Substitutions in a minibinder against a Suppressor of fused-like protein

A loop glutamate, set between an isoleucine and a proline, marks the site studied here on a Suppressor of fused-like domain-containing protein from Desulfitobacterium.

The target sequence is: MLRGSHGDEFSLRIVGYEFPDKDNDLGFDSNWLIVEIYCKHGEKTWVKRAPSLLTWEAGILIKWARDILYKQPGSEVLEFIEPNLLFQALRGENGKIETLRVTLGHETCPDWVHTLRKPAYFSMDFAINPEDIEAFCQSLEADLLIYPRRLQGIKELASSPRDRLRIVKKDNDRT

The starting design, a helical minibinder of 68 residues, is: MTREEIKEILRKYLAYRMKERTAKFYAKLAAELGNGEINDAQAEEKIEAFEADLADMKDTMLERIERI

Predicted complex (target, then binder):
Amino acid sequence: MLRGSHGDEFSLRIVGYEFPDKDNDLGFDSNWLIVEIYCKHGEKTWVKRAPSLLTWEAGILIKWARDILYKQPGSEVLEFIEPNLLFQALRGENGKIETLRVTLGHETCPDWVHTLRKPAYFSMDFAINPEDIEAFCQSLEADLLIYPRRLQGIKELASSPRDRLRIVKKDNDRT
Amino acid sequence: MTREEIKEILRKYLAYRMKERTAKFYAKLAAELGNGEINDAQAEEKIEAFEADLADMKDTMLERIERI
């Protein structure tokens, strides 16, 4: 769990697959996760369950968060294919990463932030705390043991042009 | 595979993904209306919010794909 000033809290857990029955799929669908977030901001608390993150995107998040502590992250902004979650490493005046910003959007955004005029985003800032970041990463690693990457779909997409052509043909057949 | 070919695969997947989200939303909305959990005015508010949210999600995902 990430813990911030004035008692702000954020946790992220994997609670299932979006499409649990797609065990042998060659596409992305078998690897979409259902995530559960718990948030506290001041006196407000909320829990959201939403389809977000692919199994390998959760792995990227774990590595990125640990790189804040032990190395340098490859990017100061961590984006995923879907914009439900965004993570930022913010530098202070000394050039060191001092803040982890979590931005919630779409299905993860709290209900009290949604407006009719624009999609809403909500951000929370957390000071870098090694114990909190390691606990956050360890809990996600434990969840990935329960909900591991399934099928070789994205590996096949990335591994050869022939596999990529097969995936394109399959997607066209689905229309 | 070229970068442009990868982007085209992702654009097609994006279109499929948005269609699936839309189908799930309207199936849930129909159940809520049928069960009396919401009225017509509440359903219209949910649709308006969903359509604005979906448009932003689609634009953001496409923007990220184009930056590859």
């Amino acid at each position: 769990m990430l813990r911030g000033s004035h008692g702000d809290e954020f946790s992220l857990r994997i609670v299932g697959y979006e499409f649990p029955d797609k065990d042998n799929d060659l596409g992305f669908d078998s690897n979409w996760l259902i995530v559960e977030i718990y948030c506290k901001h001041g006196e407000k608390t909320w829990v959201k369950r939403a389809p977000s993150l692919l199994t390998w995107e959760a792995g990227i998040l774990i590595k990125w968060a640990r790189d804040i502590l032990y190395k340098q992250p490859g990017s100061e902004v961590l984006e995923f294919i879907e914009p439900n979650l965004l993570f930022q490493a913010l530098r202070g005046e000394n050039g060191k990463i001092e803040t982890l910003r979590v931005t919630l959007g779409h299905e993860t955004c709290p209900d009290w932030v949604h407006t009719l005029r624009k999609p809403a985003y909500f951000s929370m800032d957390f000071a870098i705390n090694p114990e909190d970041i390691e606990a956050f990463c360890q809990s996600l690693e434990a969840d990935l043991l329960i909900y591991p990457r399934r099928l070789q779909g994205i590996k096949e997409l990335a591994s050869s042009p022939r596999d990529r052509l097969r995936i394109v043909k399959k997607d066209n057949d689905r229309t | 595979m070229t970068r442009e070919e990868i982007k085209e695969i992702l654009r097609k997947y994006l279109a499929y993904r948005m269609k699936e989200r839309t189908a799930k939303f309207y199936a849930k909305l129909a159940a809520e209306l049928g069960n009396g959990e919401i009225n017509d005015a509440q359903a219209e508010e949910k649709i308006e919010a969903f359509e604005a949210d979906l448009a932003d999600m689609k634009d953001t995902m496409l923007e990220r794909i184009e930056r590859i």

All structures and effects on binding are computed, not measured. Each mutant is compared with its parent, the best design up to that point.

The first mutant has tyrosine in place of Leu10 and glutamate in place of Arg17, both in the binder's first helix. Leu10 rests on target Phe28, while Arg17 lies against target Trp32 and forms salt bridges with Glu18 and Glu82. The pair is predicted to impair binding, and no reliable complex emerges. Glutamate facing acidic partners is a likely cause, although the substitutions are not separated.

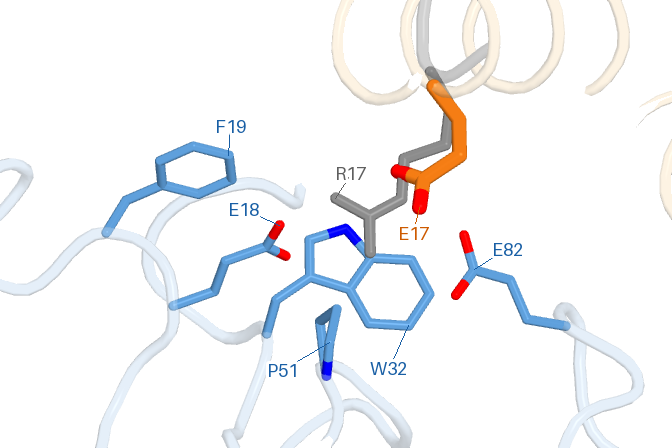
Glutamate (orange) in place of Arg17 (gray), overlaid on the parent's pose near target Glu18, Trp32 and Glu82 (blue). Each close-up shows one of several predicted models, with close polar atoms joined by dashes; the text goes by what most predictions agree on, which may be fewer bonds.

The second mutant has isoleucine in place of Leu10, the neighbour of target Phe28, and tryptophan in place of Met61, which reaches from the second helix over target Ile81, Glu82 and Pro83. It is predicted to bind worse. Its placement is uncertain, but the bulky indole or isoleucine's branch near the backbone may fit poorly.

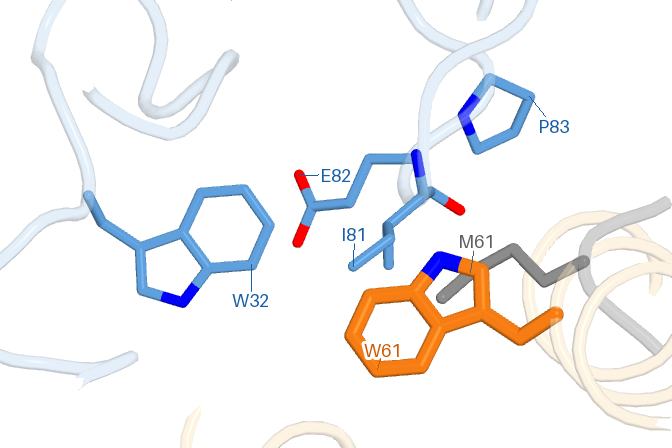
Tryptophan in place of Met61, near target Ile81, Glu82 and Pro83.

Next come phenylalanine in place of Asp56 and lysine in place of Met61. Asp56 hydrogen-bonds to target His106 and Tyr121 and touches Pro119, and Met61 covers the target's Glu82 loop. The modelled interaction gets weaker, with no dependable geometry. Phenylalanine cannot make the aspartate's hydrogen bonds, which may contribute.

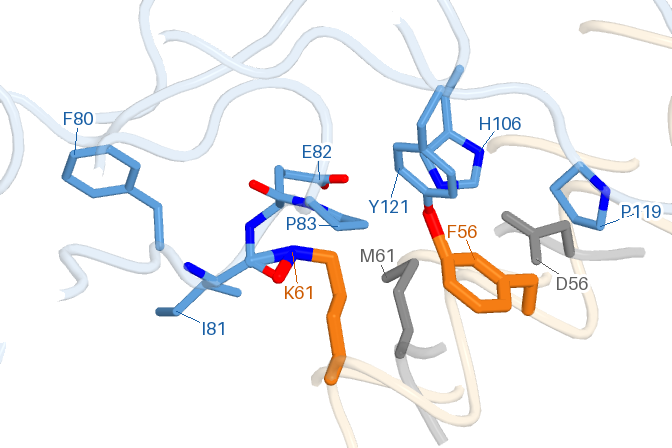
Lysine in place of Met61 and phenylalanine in place of Asp56, with target Glu82, His106 and Tyr121.

The fourth mutant carries arginine in place of Tyr13 and phenylalanine in place of Thr60. Tyr13 touches target Phe28 and hydrogen-bonds to Asp29 and Trp32, while Thr60 sits on target Pro83. The combination is predicted to improve binding greatly and becomes the parent. Arg13 bridges target Glu18 and Glu82 and lies against Trp32, and Phe60 meets target Glu79 and Pro83. The binder shifts, bringing Ile6 and Ile9 onto target Phe28 and Leu10 onto target Ile81, while Tyr16 leaves target Asp29 and Arg17 leaves target Glu18. A positive charge between the glutamates plausibly helps, but this mutant isolates neither substitution.

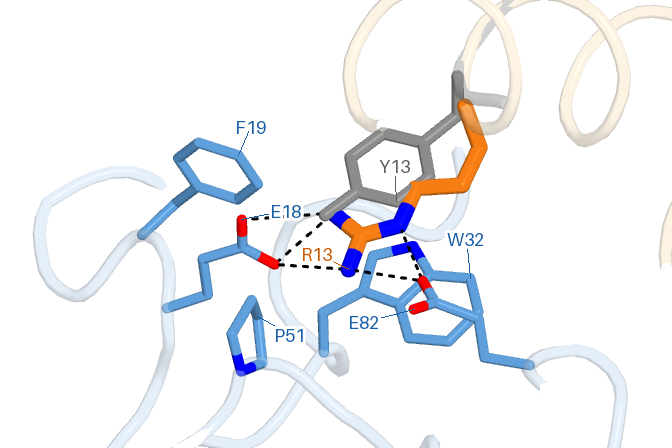
Arginine in place of Tyr13, with the old binder overlaid on the new pose near target Glu18, Trp32 and Glu82.

The fifth mutant has glycine in place of Glu48, which has no lasting target contact, and methionine in place of Arg64, which forms a salt bridge with target Glu79. It is predicted to bind far worse and cannot be placed reliably. The lost charge pair, a helix loosened by glycine, or both could be responsible.

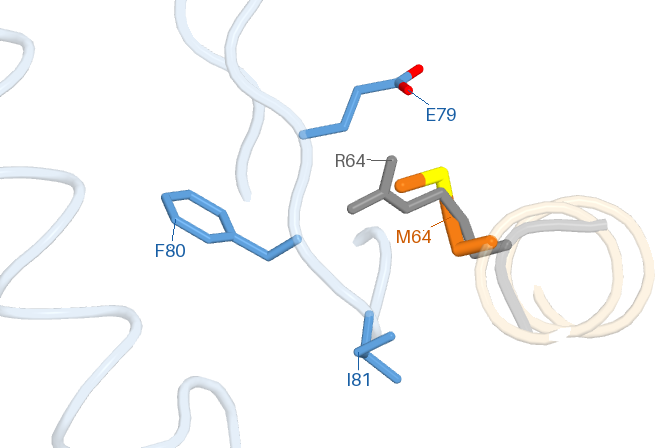
Methionine in place of Arg64, overlaid on the parent's pose near target Glu79, Phe80 and Ile81.

Alanine in place of Ile6 and histidine in place of Leu10 alter residues that touch target Phe28, with Leu10 also reaching target Ile81. The pair is predicted to be tolerated, and the parent stays. Ala6 loses its contact, but His10 keeps both partners, binder Met1 moves onto Phe28 and binder Phe60 reaches target Glu82. These gains may offset the shorter side chain.

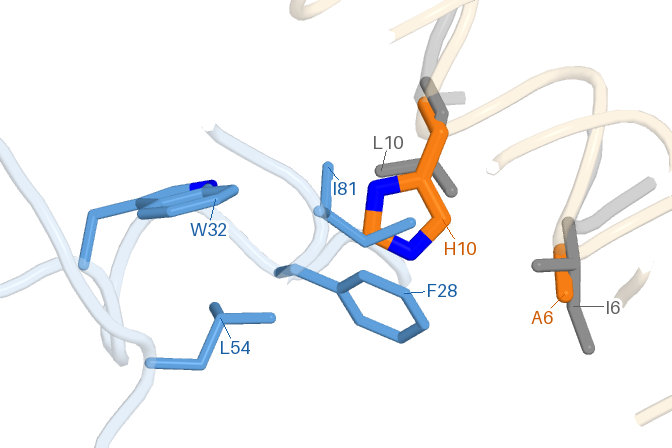
Histidine in place of Leu10 and alanine in place of Ile6, near target Phe28 and Ile81.

The seventh mutant has asparagine in place of Arg17 and tyrosine in place of Arg64. In this parent, Arg17 bridges target Glu82 and Glu107 and hydrogen-bonds to the backbone of target Pro51, while Arg64 pairs with target Glu79. The change is predicted to be severely damaging. No trustworthy pose results, probably because neutral side chains cannot replace the salt bridges to this acidic surface.

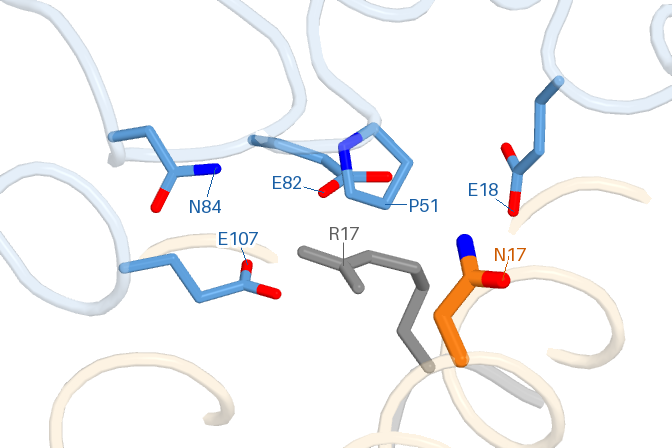
Asparagine in place of Arg17, overlaid on the parent's pose near target Pro51, Glu82 and Glu107.

The eighth mutant has tyrosine in place of Arg13, the partner of target Glu18 and Glu82, and tyrosine in place of Met57, which lies against target Pro83 and His106. The modelled interaction gets much weaker, and the binder's position is unresolved. Losing the charge at position 13 is the likelier cause, given the gain that accompanied its arrival.

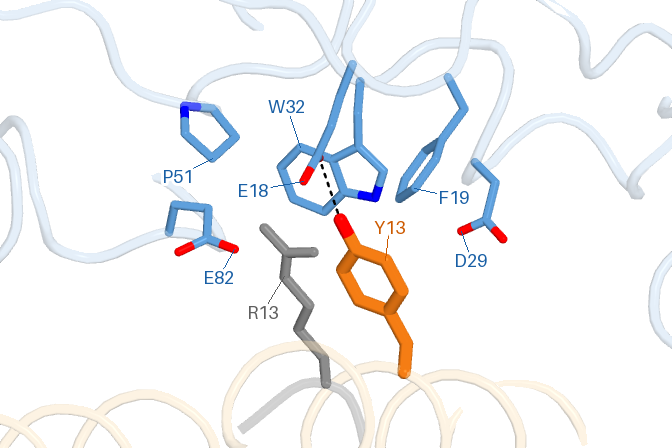
Tyrosine in place of Arg13, near target Glu18, Trp32 and Glu82.

Tyrosine in place of Met57 is next combined with arginine in place of Met61. Together the methionines cover target Ile81, Glu82, Pro83 and His106. Predicted binding is essentially unchanged, and neither substitution is kept. Tyr57 retains the methionine's partners and hydrogen-bonds to target Glu82, while Arg61 pairs with that glutamate and bonds to the backbone of target Ile81. Losses elsewhere, including binder Ile6 against target Phe28, may cancel these additions.

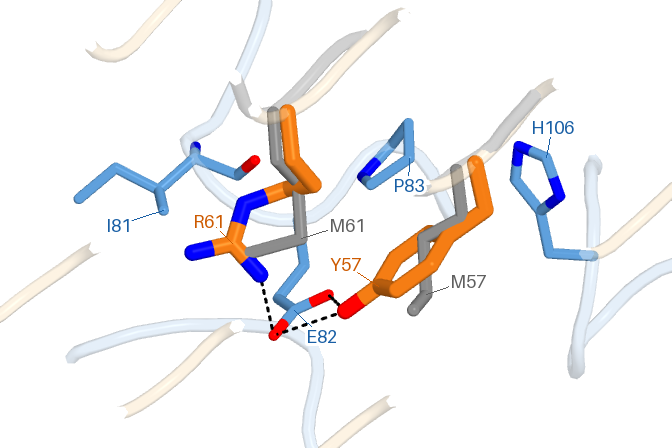
Arginine in place of Met61 and tyrosine in place of Met57, with target Ile81, Glu82, Pro83 and His106.

The tenth mutant has tyrosine in place of Ala49, which makes no persistent contact, and asparagine in place of Asp53, which hydrogen-bonds to target His106. It is predicted to bind about as well as the parent, which is retained. Tyr49 reaches target His114 and Thr115, Asn53 trades His106 for target Pro119, and binder Arg21 picks up His106. The exchanges appear to balance.

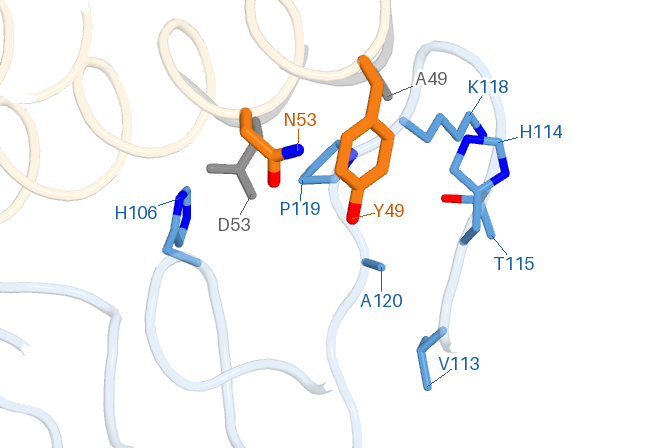
Asparagine in place of Asp53 and tyrosine in place of Ala49, near target His106, His114, Thr115 and Pro119.

Threonine in place of Arg21 then accompanies tyrosine in place of Met57. Arg21 leans on target Glu107, and Met57 on target Pro83 and His106. The pair is predicted to weaken binding sharply. Tyr57 makes the same contacts as in the tolerated ninth mutant, but Thr21 only grazes Glu107, and binder Arg17 loses its bond to target Pro51 and its packing against Glu82. This points toward the loss of a long, positive side chain at position 21.

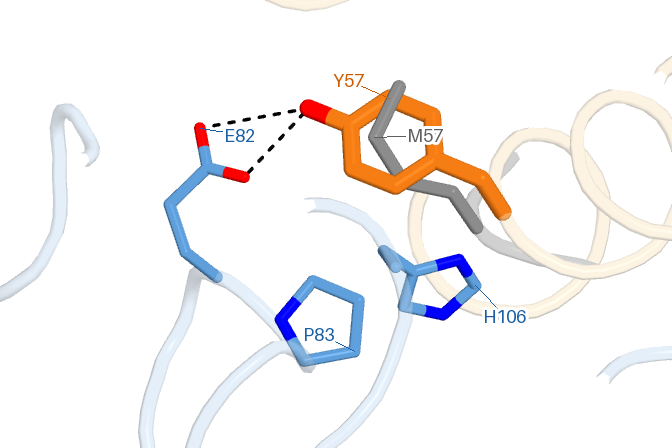
Tyrosine in place of Met57, with target Glu82, Pro83 and His106.

The twelfth mutant has leucine in place of Glu20, which sits near the like charges of target Glu18 and Glu107, and aspartate in place of the unengaged Ala49. The modelled interaction holds level, so the parent stands. Leu20 just brushes Glu18, while Asp49 touches target His114 and forms a salt bridge with Lys118. Less repulsion and a new charge pair might be expected to help, and the contacts do not clearly explain the lack of gain.

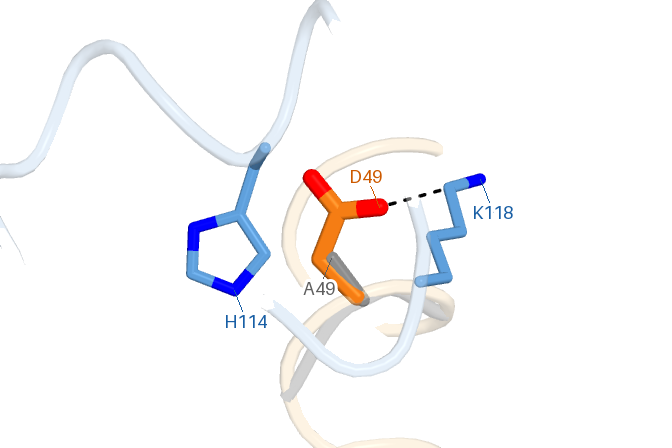
Aspartate in place of Ala49, near target His114 and Lys118.

The thirteenth mutant has isoleucine in place of Ala49, still without a steady partner, and threonine in place of Phe60, which touches target Glu79 and Pro83. It is predicted to bind better and becomes the parent. Ile49 nestles against target His114 and Leu116, the restored Thr60 keeps Pro83, and binder Met1 meets target Leu26 and Phe28. Hydrophobic packing at position 49 is a plausible cause, though the reversal may also contribute. Phe60 is dispensable here, which suggests that Arg13 drove the earlier gain.

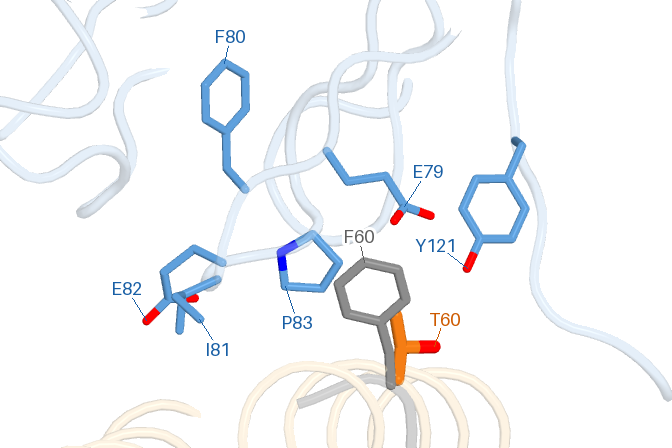
Threonine in place of Phe60, near target Glu79 and Pro83.

Alanine in place of Gly34, which makes no stable target contact, is paired with tyrosine in place of Met57, the neighbour of target Pro83 and His106. The substitutions are predicted to be tolerated and are not carried forward. Ala34 stays free, and Tyr57 again bonds to target Glu82. The tyrosine thus seems neutral, further implicating the lost arginines in the eighth and eleventh mutants.

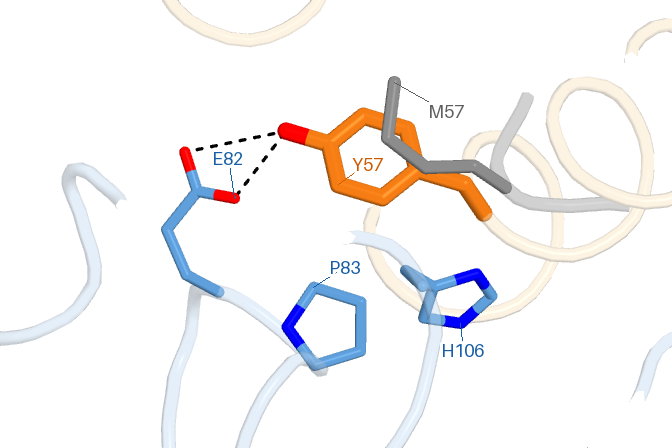
Tyrosine in place of Met57, beside target Glu82, Pro83 and His106.

The fifteenth mutant has valine in place of Leu10 and glutamate in place of Ile68. Leu10 spans target Phe28 and Ile81, and the terminal Ile68 skims Ile81. The pair is predicted to impair binding. Val10 reaches only Ile81, Glu68 finds no partner, and binder Met1 leaves target Leu26 and Phe28. Poorer coverage of this hydrophobic patch is a likely reason, although the added negative charge could also matter.

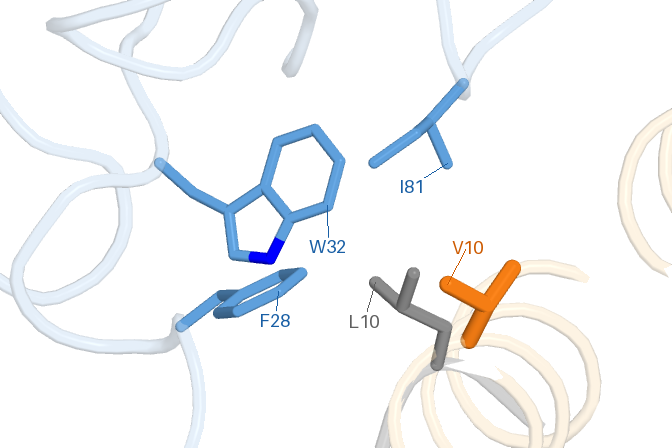
Valine in place of Leu10, near target Phe28, Trp32 and Ile81.

Tyrosine in place of Leu10 and valine in place of Ile68 alter the same contacts with target Phe28 and Ile81. Predicted binding stays about the same, and the parent is kept. Tyr10 holds both partners and adds target Trp32 and Leu54, while Val68 remains marginal. Tyrosine appears to fit in this background, hinting that the first mutant suffered mainly from its glutamate.

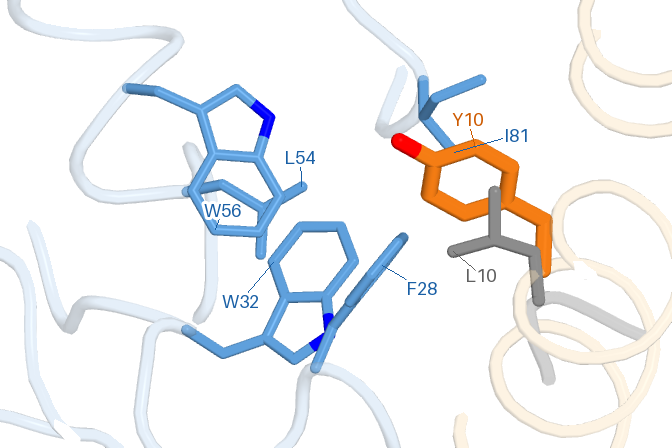
Tyrosine in place of Leu10, near target Phe28, Trp32, Leu54 and Ile81.

The best design is the thirteenth mutant, which differs from the start by arginine in place of Tyr13 and isoleucine in place of Ala49. It is predicted to bind far better than the start, through a confidently modelled interface.

Its sequence is: MTREEIKEILRKRLAYRMKERTAKFYAKLAAELGNGEINDAQAEEKIEIFEADLADMKDTMLERIERI

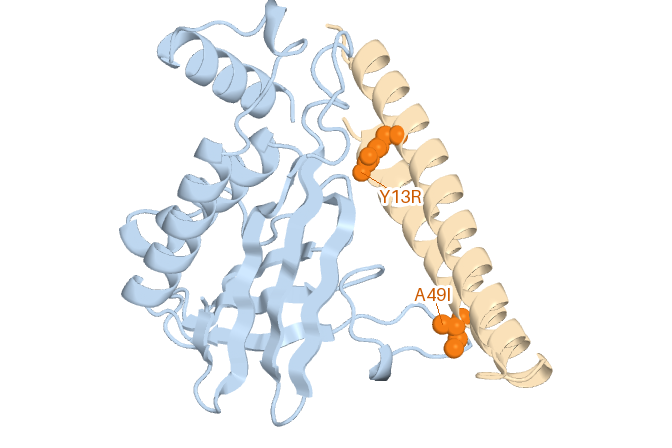
The final complex, with the target pale blue, the binder pale orange and the substituted Arg13 and Ile49 as orange spheres.

The predictions favor a binder that meets this target's glutamates with arginines: Arg13 at Glu18 and Glu82, Arg17 at Glu82 and Glu107, Arg21 beside Glu107, and Arg64 and the untested Arg67 at Glu79. Around them, they favor leucine or a ring at position 10, reaching both target Phe28 and Ile81, and isoleucine at 49 against target His114 and Leu116. Binder Met57, Thr60 and Met61 suffice over target Pro83, while Asp53 and Asp56 supply hydrogen bonds to target His106 and Tyr121. Extra polar contacts need not improve predicted binding. Although the substitutions come in pairs, the predictions argue most consistently against neutralizing or reversing the interface arginines, and more tentatively against valine or isoleucine at 10, glycine at 48, phenylalanine at 56, and tryptophan or lysine at 61.